# Antibody recognition of transcriptional coactivator p15

The target was transcriptional coactivator p15 (PC4) from Clostridia.

Target sequence (residues unprefixed): MITINKSGNEQLRIQSGTYKGIEYIDIRVYYYNAAQQEWKPSRKGVAFKRELLLEVVRALEQVAGEHKQQAS

Starting antibody Fv (heavy chain H: and light chain L:, each numbered sequentially): VH: EVQLVESGGGLVQPGGSLRLSCAASEFTVSSYAMSWVRQAPGKGLEWVSVIYPSGSTYYADSVKGRFTISRDSSKNTLYLQMNSLRAEDTAVYYCAREDENLAFDYWGQGTLVTVSS VL: DIQMTQPPSPLFASVGDRVTITCRASQSIRNYLAWYQQKPGKAPKLLIYKASNLESGVPSRFSGSGSETEFTLTISSLQPDDFATYYCQQGRIYPLTFGQGTKVEIK

Backbone model:
Amino acid sequence: MITINKSGNEQLRIQSGTYKGIEYIDIRVYYYNAAQQEWKPSRKGVAFKRELLLEVVRALEQVAGEHKQQAS
Amino acid sequence: EVQLVESGGGLVQPGGSLRLSCAASEFTVSSYAMSWVRQAPGKGLEWVSVIYPSGSTYYADSVKGRFTISRDSSKNTLYLQMNSLRAEDTAVYYCAREDENLAFDYWGQGTLVTVSS
Amino acid sequence: DIQMTQPPSPLFASVGDRVTITCRASQSIRNYLAWYQQKPGKAPKLLIYKASNLESGVPSRFSGSGSETEFTLTISSLQPDDFATYYCQQGRIYPLTFGQGTKVEIK
């Protein structure tokens, strides 16, 4: 599981899991619940079958390349 | 063991068409990114095309509009339809599986396509 | 497009030599760099993925290093089986591209 700090009380968490025998990647906003002193998942996120991971990684790198080309 | 076996190569005239096949065993073709990579005689490797599990396809500029990558899940087979063939398309054509490490971990033996008058 | 450049071929070496082959990318490819070995009449064989990770079944005398634009394949003690052509390949963005290859020949 990879955690990226999004704000003071929100994290972006990237992790793999299995549901009904299918491996998935989940990218989701987690928030800190101060009353319970624990991080909880939000409804803001995406999940996709692990077989899409290669294409997603390359798509992100393509987007990153577009940002570099726009900077002059 | 994972195996990829190409077939369908041969001699064809410029402007002709040819369909290459790549039969896969020990894995499901539709679950992996599958590519065609070619090598002209005495030359280096050139990526040609990919099909993803999603069905998305991408092509090298040199073959766009002329070549079509596809697959048939019931036969566990990858295809390359090559139209409007040119002399510069002469090469050994490999099919290759790509994994999450963004590298080609398994290759077929290759099939030779010769485009000549 | 990302151009991959390897040193001129051939590279002459003797059994037991330490051999290094360099690969330069025209722009950053992070660590999405693979190394392949190819012998005449055979398909390429994956040696190294993500710049420095040894593929299963590849002898430990092979190693990779580098990131961004400069990469190196090293054979710590050249064996007779290692006379071949070596290709680097970037996997970051389309079109996927290979270096022109470096042939390691017997001295």

All structures and outcomes here were computed predictions, not measurements.

## 1. Position L:96

The first edit was L to Q at position L:96, in CDR-L3, where leucine rested against target R58. Predicted binding by the mutant trailed that of the working design, which remained the starting antibody. Glutamine still met R58, but a polar amide may have been a poorer partner than leucine for the hydrocarbon stem of arginine.

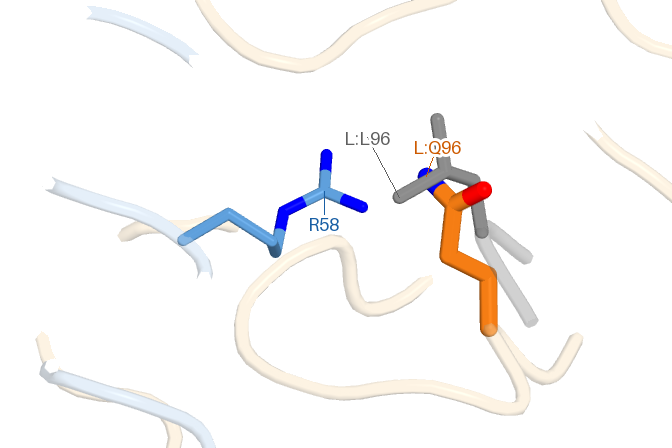
L to Q at position L:96 beside target R58, with the old side chain gray, the new one orange and target residues blue. Here and below, any dashes link polar atoms that lie close in one sampled model; the text goes by what most predictions agree on, which may be fewer bonds.

## 2. Positions H:98 and L:30

This mutant combined E to D at position H:98, in CDR-H3, with R to S at position L:30, in CDR-L1. The glutamate touched L54 and formed a salt bridge with R58, while the arginine bridged to E61.

Interaction with the target was predicted to be disfavoured, and neither edit was kept. H:D98 preserved the glutamate's contacts, but L:S30 made no steady contact. Packing also lapsed between H:E100 and R50 and between L:Y94 and R58. The lost salt bridge was a plausible cause, although the shorter acid may have contributed.

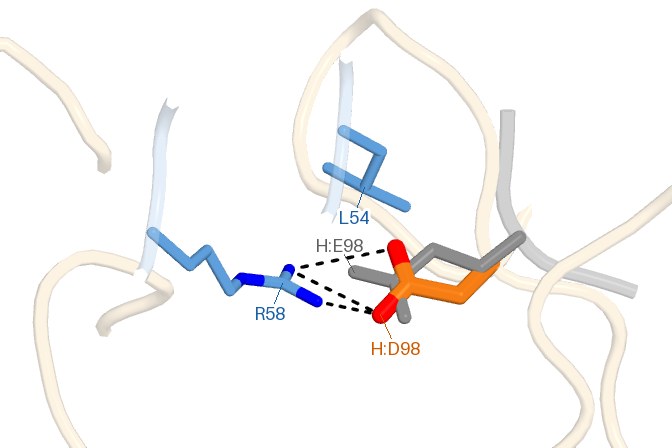
E to D at position H:98, with target L54 and R58.

## 3. Position L:30

R to Y at position L:30 replaced the arginine that lay against E61 and paired with its charge. The modelled complex bound less tightly than the working design, so arginine stayed. Tyrosine retained the packing without the salt bridge, suggesting that bulk alone did not satisfy this acidic site.

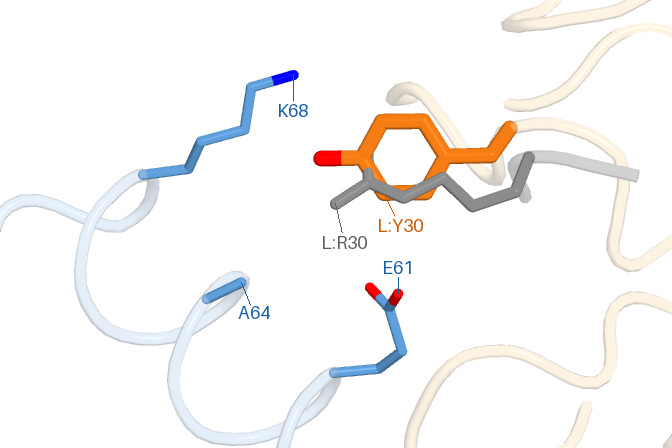
R to Y at position L:30, with target E61, A64 and K68.

## 4. Position H:102

L to F at position H:102 changed a CDR-H3 residue that contacted L54 and R58. The prediction was for a likely tighter binder, and this mutant became the working design. Phenylalanine kept L54 and reached V57, though it lost R58. Its broad ring probably covered this hydrophobic patch of helix more fully.

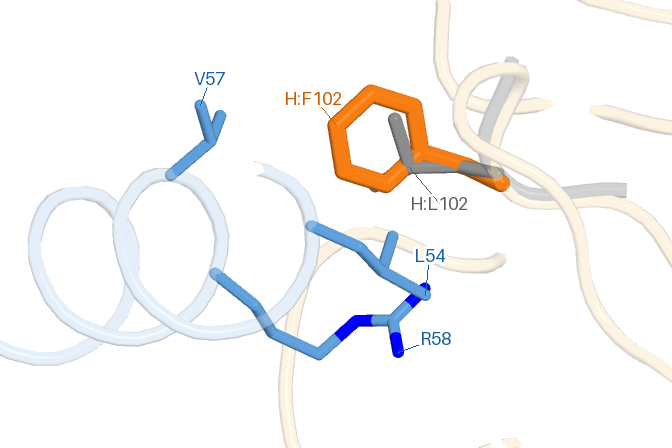
L to F at position H:102, with target L54, V57 and R58.

## 5. Positions H:56 and L:91

S to N at position H:56, in CDR-H2, accompanied G to T at position L:91, in CDR-L3. The serine hydrogen-bonded to E55, and the glycine made a backbone hydrogen bond with R58.

Carrying both edits, the binder formed a stronger predicted interaction and became the working design. Both hydrogen bonds persisted, and H:F102 gained contact with R58. The larger side chains may have improved the local fit, but neither edit could be credited alone.

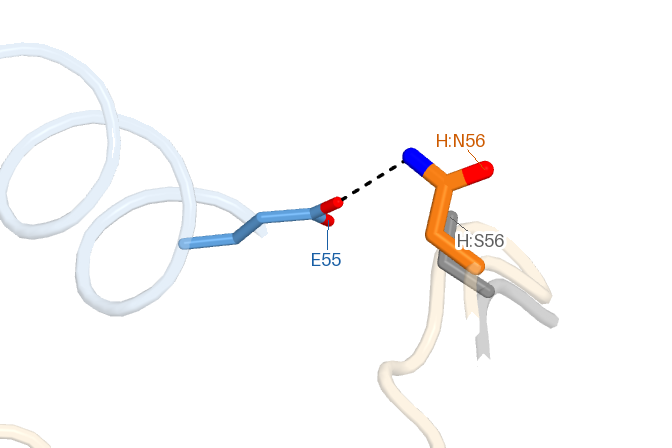
S to N at position H:56, with target E55.

## 6. Positions H:54 and L:94

The edits were S to R at position H:54, in CDR-H2, and Y to W at position L:94, in CDR-L3. The serine hydrogen-bonded to E55. The tyrosine lay against R58 and Q62, with a backbone hydrogen bond to Q62.

Computed binding fell behind that of the working design, and both edits were dropped. L:W94 kept the tyrosine's contacts and added E55 and A59. H:R54 touched L52 instead of pairing with E55. The lost hydrogen bond may have outweighed the extra packing, or the tryptophan may itself have fitted poorly.

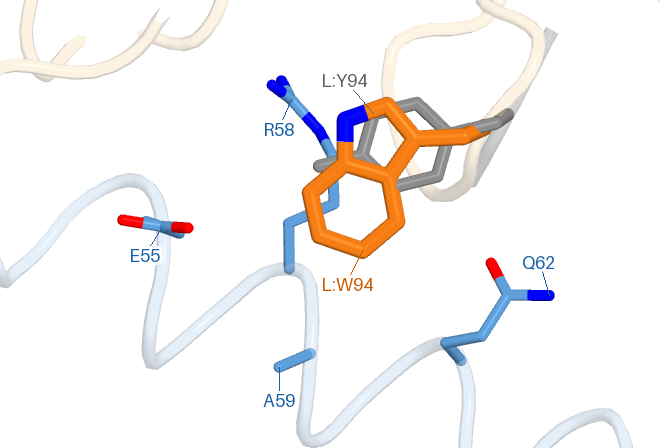
Y to W at position L:94, with target E55, R58, A59 and Q62.

## 7. Positions L:94 and L:95

Y to T at position L:94 was paired with P to S at position L:95. The tyrosine contacted R58 and Q62, whereas the proline had no steady target contact.

Interaction was predicted to be favoured, and the pair entered the working design. Yet L:T94 only grazed R58, and L:S95 stayed clear of the target. The contacts did not explain the gain, which might have reflected a change in the loop's shape or flexibility.

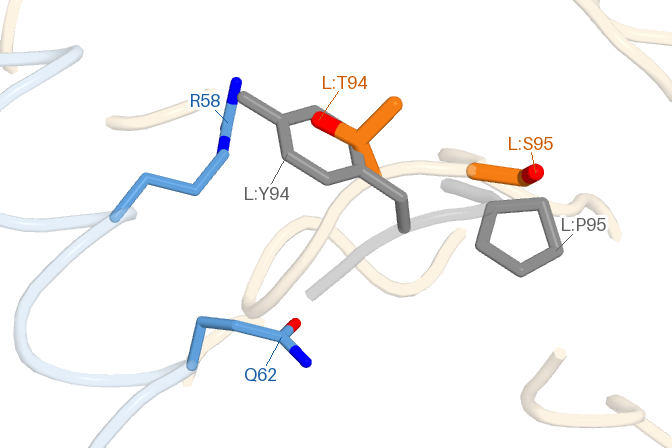
Y to T at position L:94 and P to S at position L:95, with target R58 and Q62.

## 8. Positions L:32 and L:94

This mutant carried Y to N at position L:32, in CDR-L1, and T to R at position L:94. The tyrosine both pressed against and hydrogen-bonded to E61, while the threonine brushed R58.

The modelled complex bound far less tightly, and the working design stood. L:N32 scarcely reached E61, and L:R94 only skimmed R58 and Q62. H:A33 gained L54, but H:S31 lost its hydrogen bond to E51 and H:F102 lost R58. Removing the tyrosine and placing a positive charge near R58 could both have hurt.

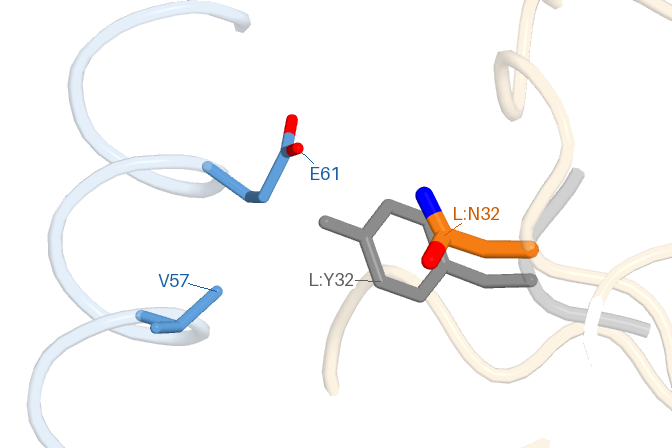
Y to N at position L:32, with target V57 and E61.

## 9. Positions H:54 and H:100

S to I at position H:54 came with E to I at position H:100, in CDR-H3. The serine hydrogen-bonded to E55, and the glutamate formed a salt bridge with R50.

The prediction was for a far looser binder, and both edits were discarded. H:I54 lay against L52 and E55, and H:I100 against L53 and L54. These new contacts apparently could not compensate for depriving charged target residues of polar partners.

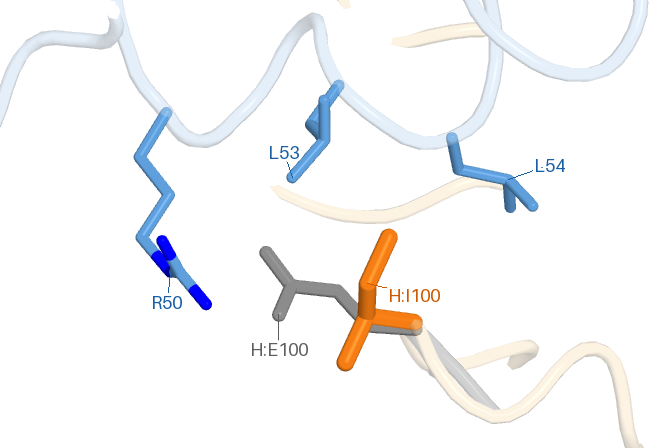
E to I at position H:100, with target R50, L53 and L54.

## 10. Positions H:52 and H:102

Y to H at position H:52, in CDR-H2, was combined with F back to L at position H:102. The tyrosine covered L54 and E55 and hydrogen-bonded to R58. The phenylalanine spanned L54, V57 and R58.

With these edits, the predicted interaction was weaker, so both original rings stayed. H:H52 touched only E55, and H:L102 lost V57. New contacts from H:A33 to L54 and L:Y32 to V57 seemingly did not make up the difference. The result agreed with mutant 4, although histidine's share was unresolved.

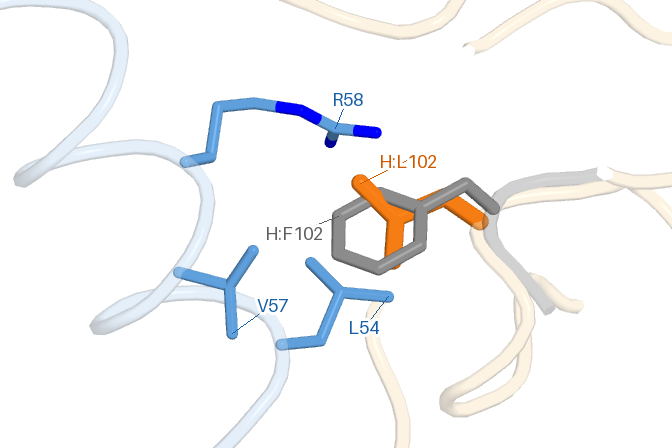
F to L at position H:102, with target L54, V57 and R58.

## 11. Positions H:31 and H:52

The edits were S to P at position H:31, in CDR-H1, and Y to N at position H:52. The serine hydrogen-bonded to E51, and the tyrosine engaged L54, E55 and R58.

Predicted binding trailed that of the working design, which was retained. H:P31 touched E51 but could not donate a hydrogen bond. H:N52, like histidine before it, kept only E55, suggesting that reaching both L54 and R58 took tyrosine's length.

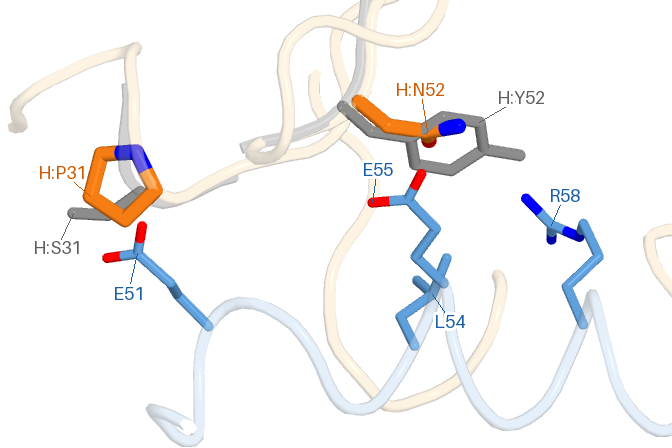
Y to N at position H:52 and S to P at position H:31, with target E51, L54, E55 and R58.

## 12. Positions H:58 and L:30

Y to H at position H:58, in CDR-H2, accompanied R to N at position L:30. The tyrosine had no steady target contact, while the arginine bridged to E61.

Interaction was predicted to be essentially unaffected, and the working design was unchanged. H:H58 also stayed off the target, and L:N30 hydrogen-bonded to E61. A neutral donor apparently could stand in for the salt bridge here, unless the histidine masked a loss.

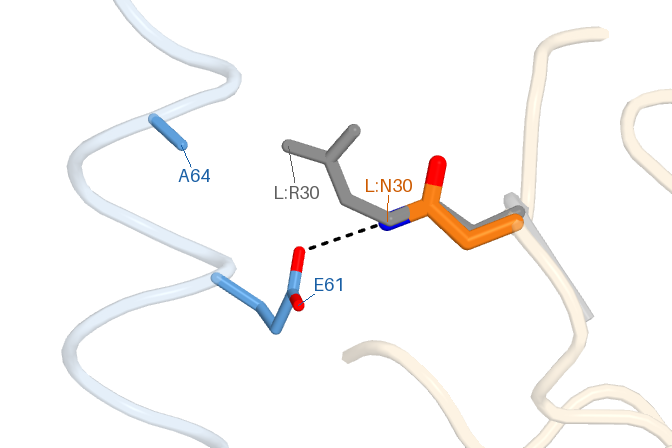
R to N at position L:30, with target E61 and A64.

## 13. Positions L:30 and L:92

R to N at position L:30 was now paired with R to Y at position L:92, in CDR-L3. Both arginines formed salt bridges with E61.

The modelled complex bound less tightly, and the arginines were kept. L:Y92 rested against E61, but L:N30 now hardly reached it. L:I93 also lost E61, and L:L96 lost R58. Read alongside mutant 12, this suggested that E61 tolerated losing one positive partner better than losing both.

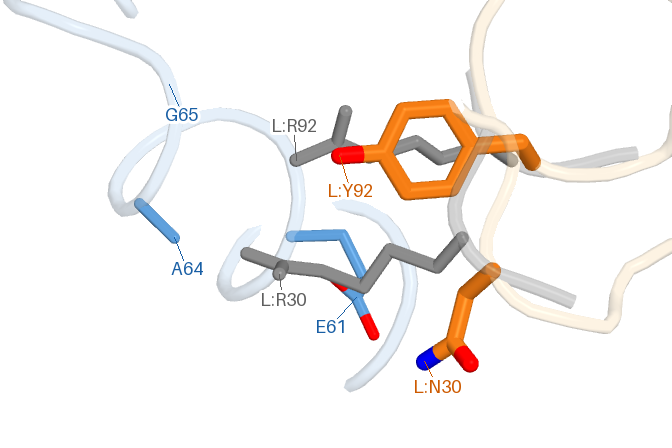
R to Y at position L:92 and R to N at position L:30, with target E61, A64 and G65.

## 14. Positions H:31 and L:32

This mutant joined S to R at position H:31 with Y to V at position L:32. The serine hydrogen-bonded to E51 and the tyrosine to E61, which its ring also touched.

The binder was predicted to be looser, and neither edit was adopted. H:R31 gained a salt bridge with E51, and L:R92 a hydrogen bond to the E61 backbone. However, L:V32 made no steady contact, and L:R30 no longer packed against E61. As in mutant 8, removing the tyrosine was a plausible but unisolated cause.

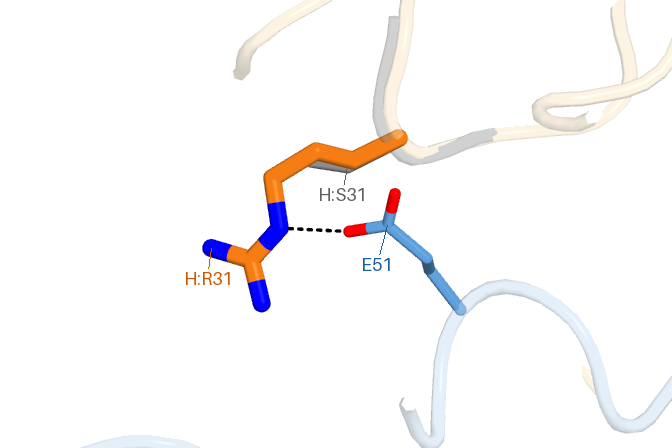
S to R at position H:31, with target E51.

## 15. Position H:102

F to N at position H:102 replaced the ring lying across L54, V57 and R58. Carrying asparagine, the binder formed a weaker predicted interaction, and phenylalanine stayed. The small polar side chain only brushed L54 and R58, probably leaving the hydrophobic patch poorly covered.

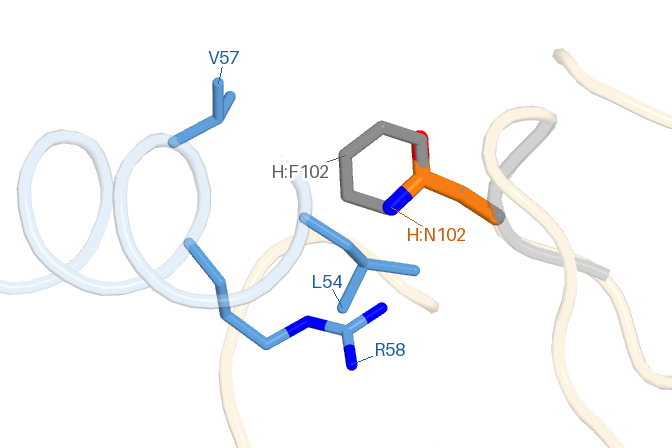
F to N at position H:102, with target L54, V57 and R58.

## What the predictions favoured

The best design was mutant 7, which carried H:N56, H:F102, L:T91, L:T94 and L:S95. Its interface was confidently modelled, and its predicted binding far surpassed that of the starting antibody.

Final sequence: VH: EVQLVESGGGLVQPGGSLRLSCAASEFTVSSYAMSWVRQAPGKGLEWVSVIYPSGNTYYADSVKGRFTISRDSSKNTLYLQMNSLRAEDTAVYYCAREDENFAFDYWGQGTLVTVSS VL: DIQMTQPPSPLFASVGDRVTITCRASQSIRNYLAWYQQKPGKAPKLLIYKASNLESGVPSRFSGSGSETEFTLTISSLQPDDFATYYCQQTRITSLTFGQGTKVEIK

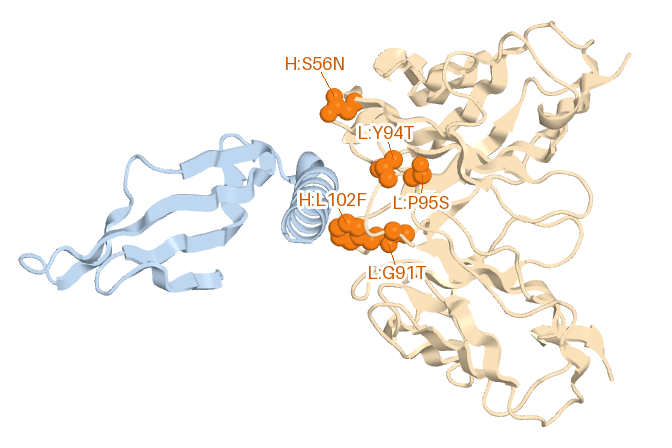
The final complex, with the target pale blue, the binder pale orange and side chains that differ from the start as orange spheres.

The predictions favoured hydrophobic cover for L54 and V57, with polar partners for the surrounding charges. Single edits supported phenylalanine over leucine or asparagine at H:102, and leucine over glutamine at L:96. Target R58 was held by the acid H:E98, the hydroxyl-bearing ring of H:Y52 and a backbone hydrogen bond with L:T91, while R50 paired with H:E100.

The target's glutamates were best served by donors: H:S31 for E51, the small polar H:S54 and H:N56 for E55, and L:Y32, L:R30 and L:R92 for E61. Asparagine was a possible substitute at L:30 while L:R92 remained. Threonine and serine together suited L:94 and L:95 despite making little contact.

The changes to avoid, mostly inferred from paired edits, were shrinking the aromatics at H:52, H:102 and L:32, enlarging H:54, stripping E61 of both arginines, and trading hydrogen bonds or salt bridges for packing alone.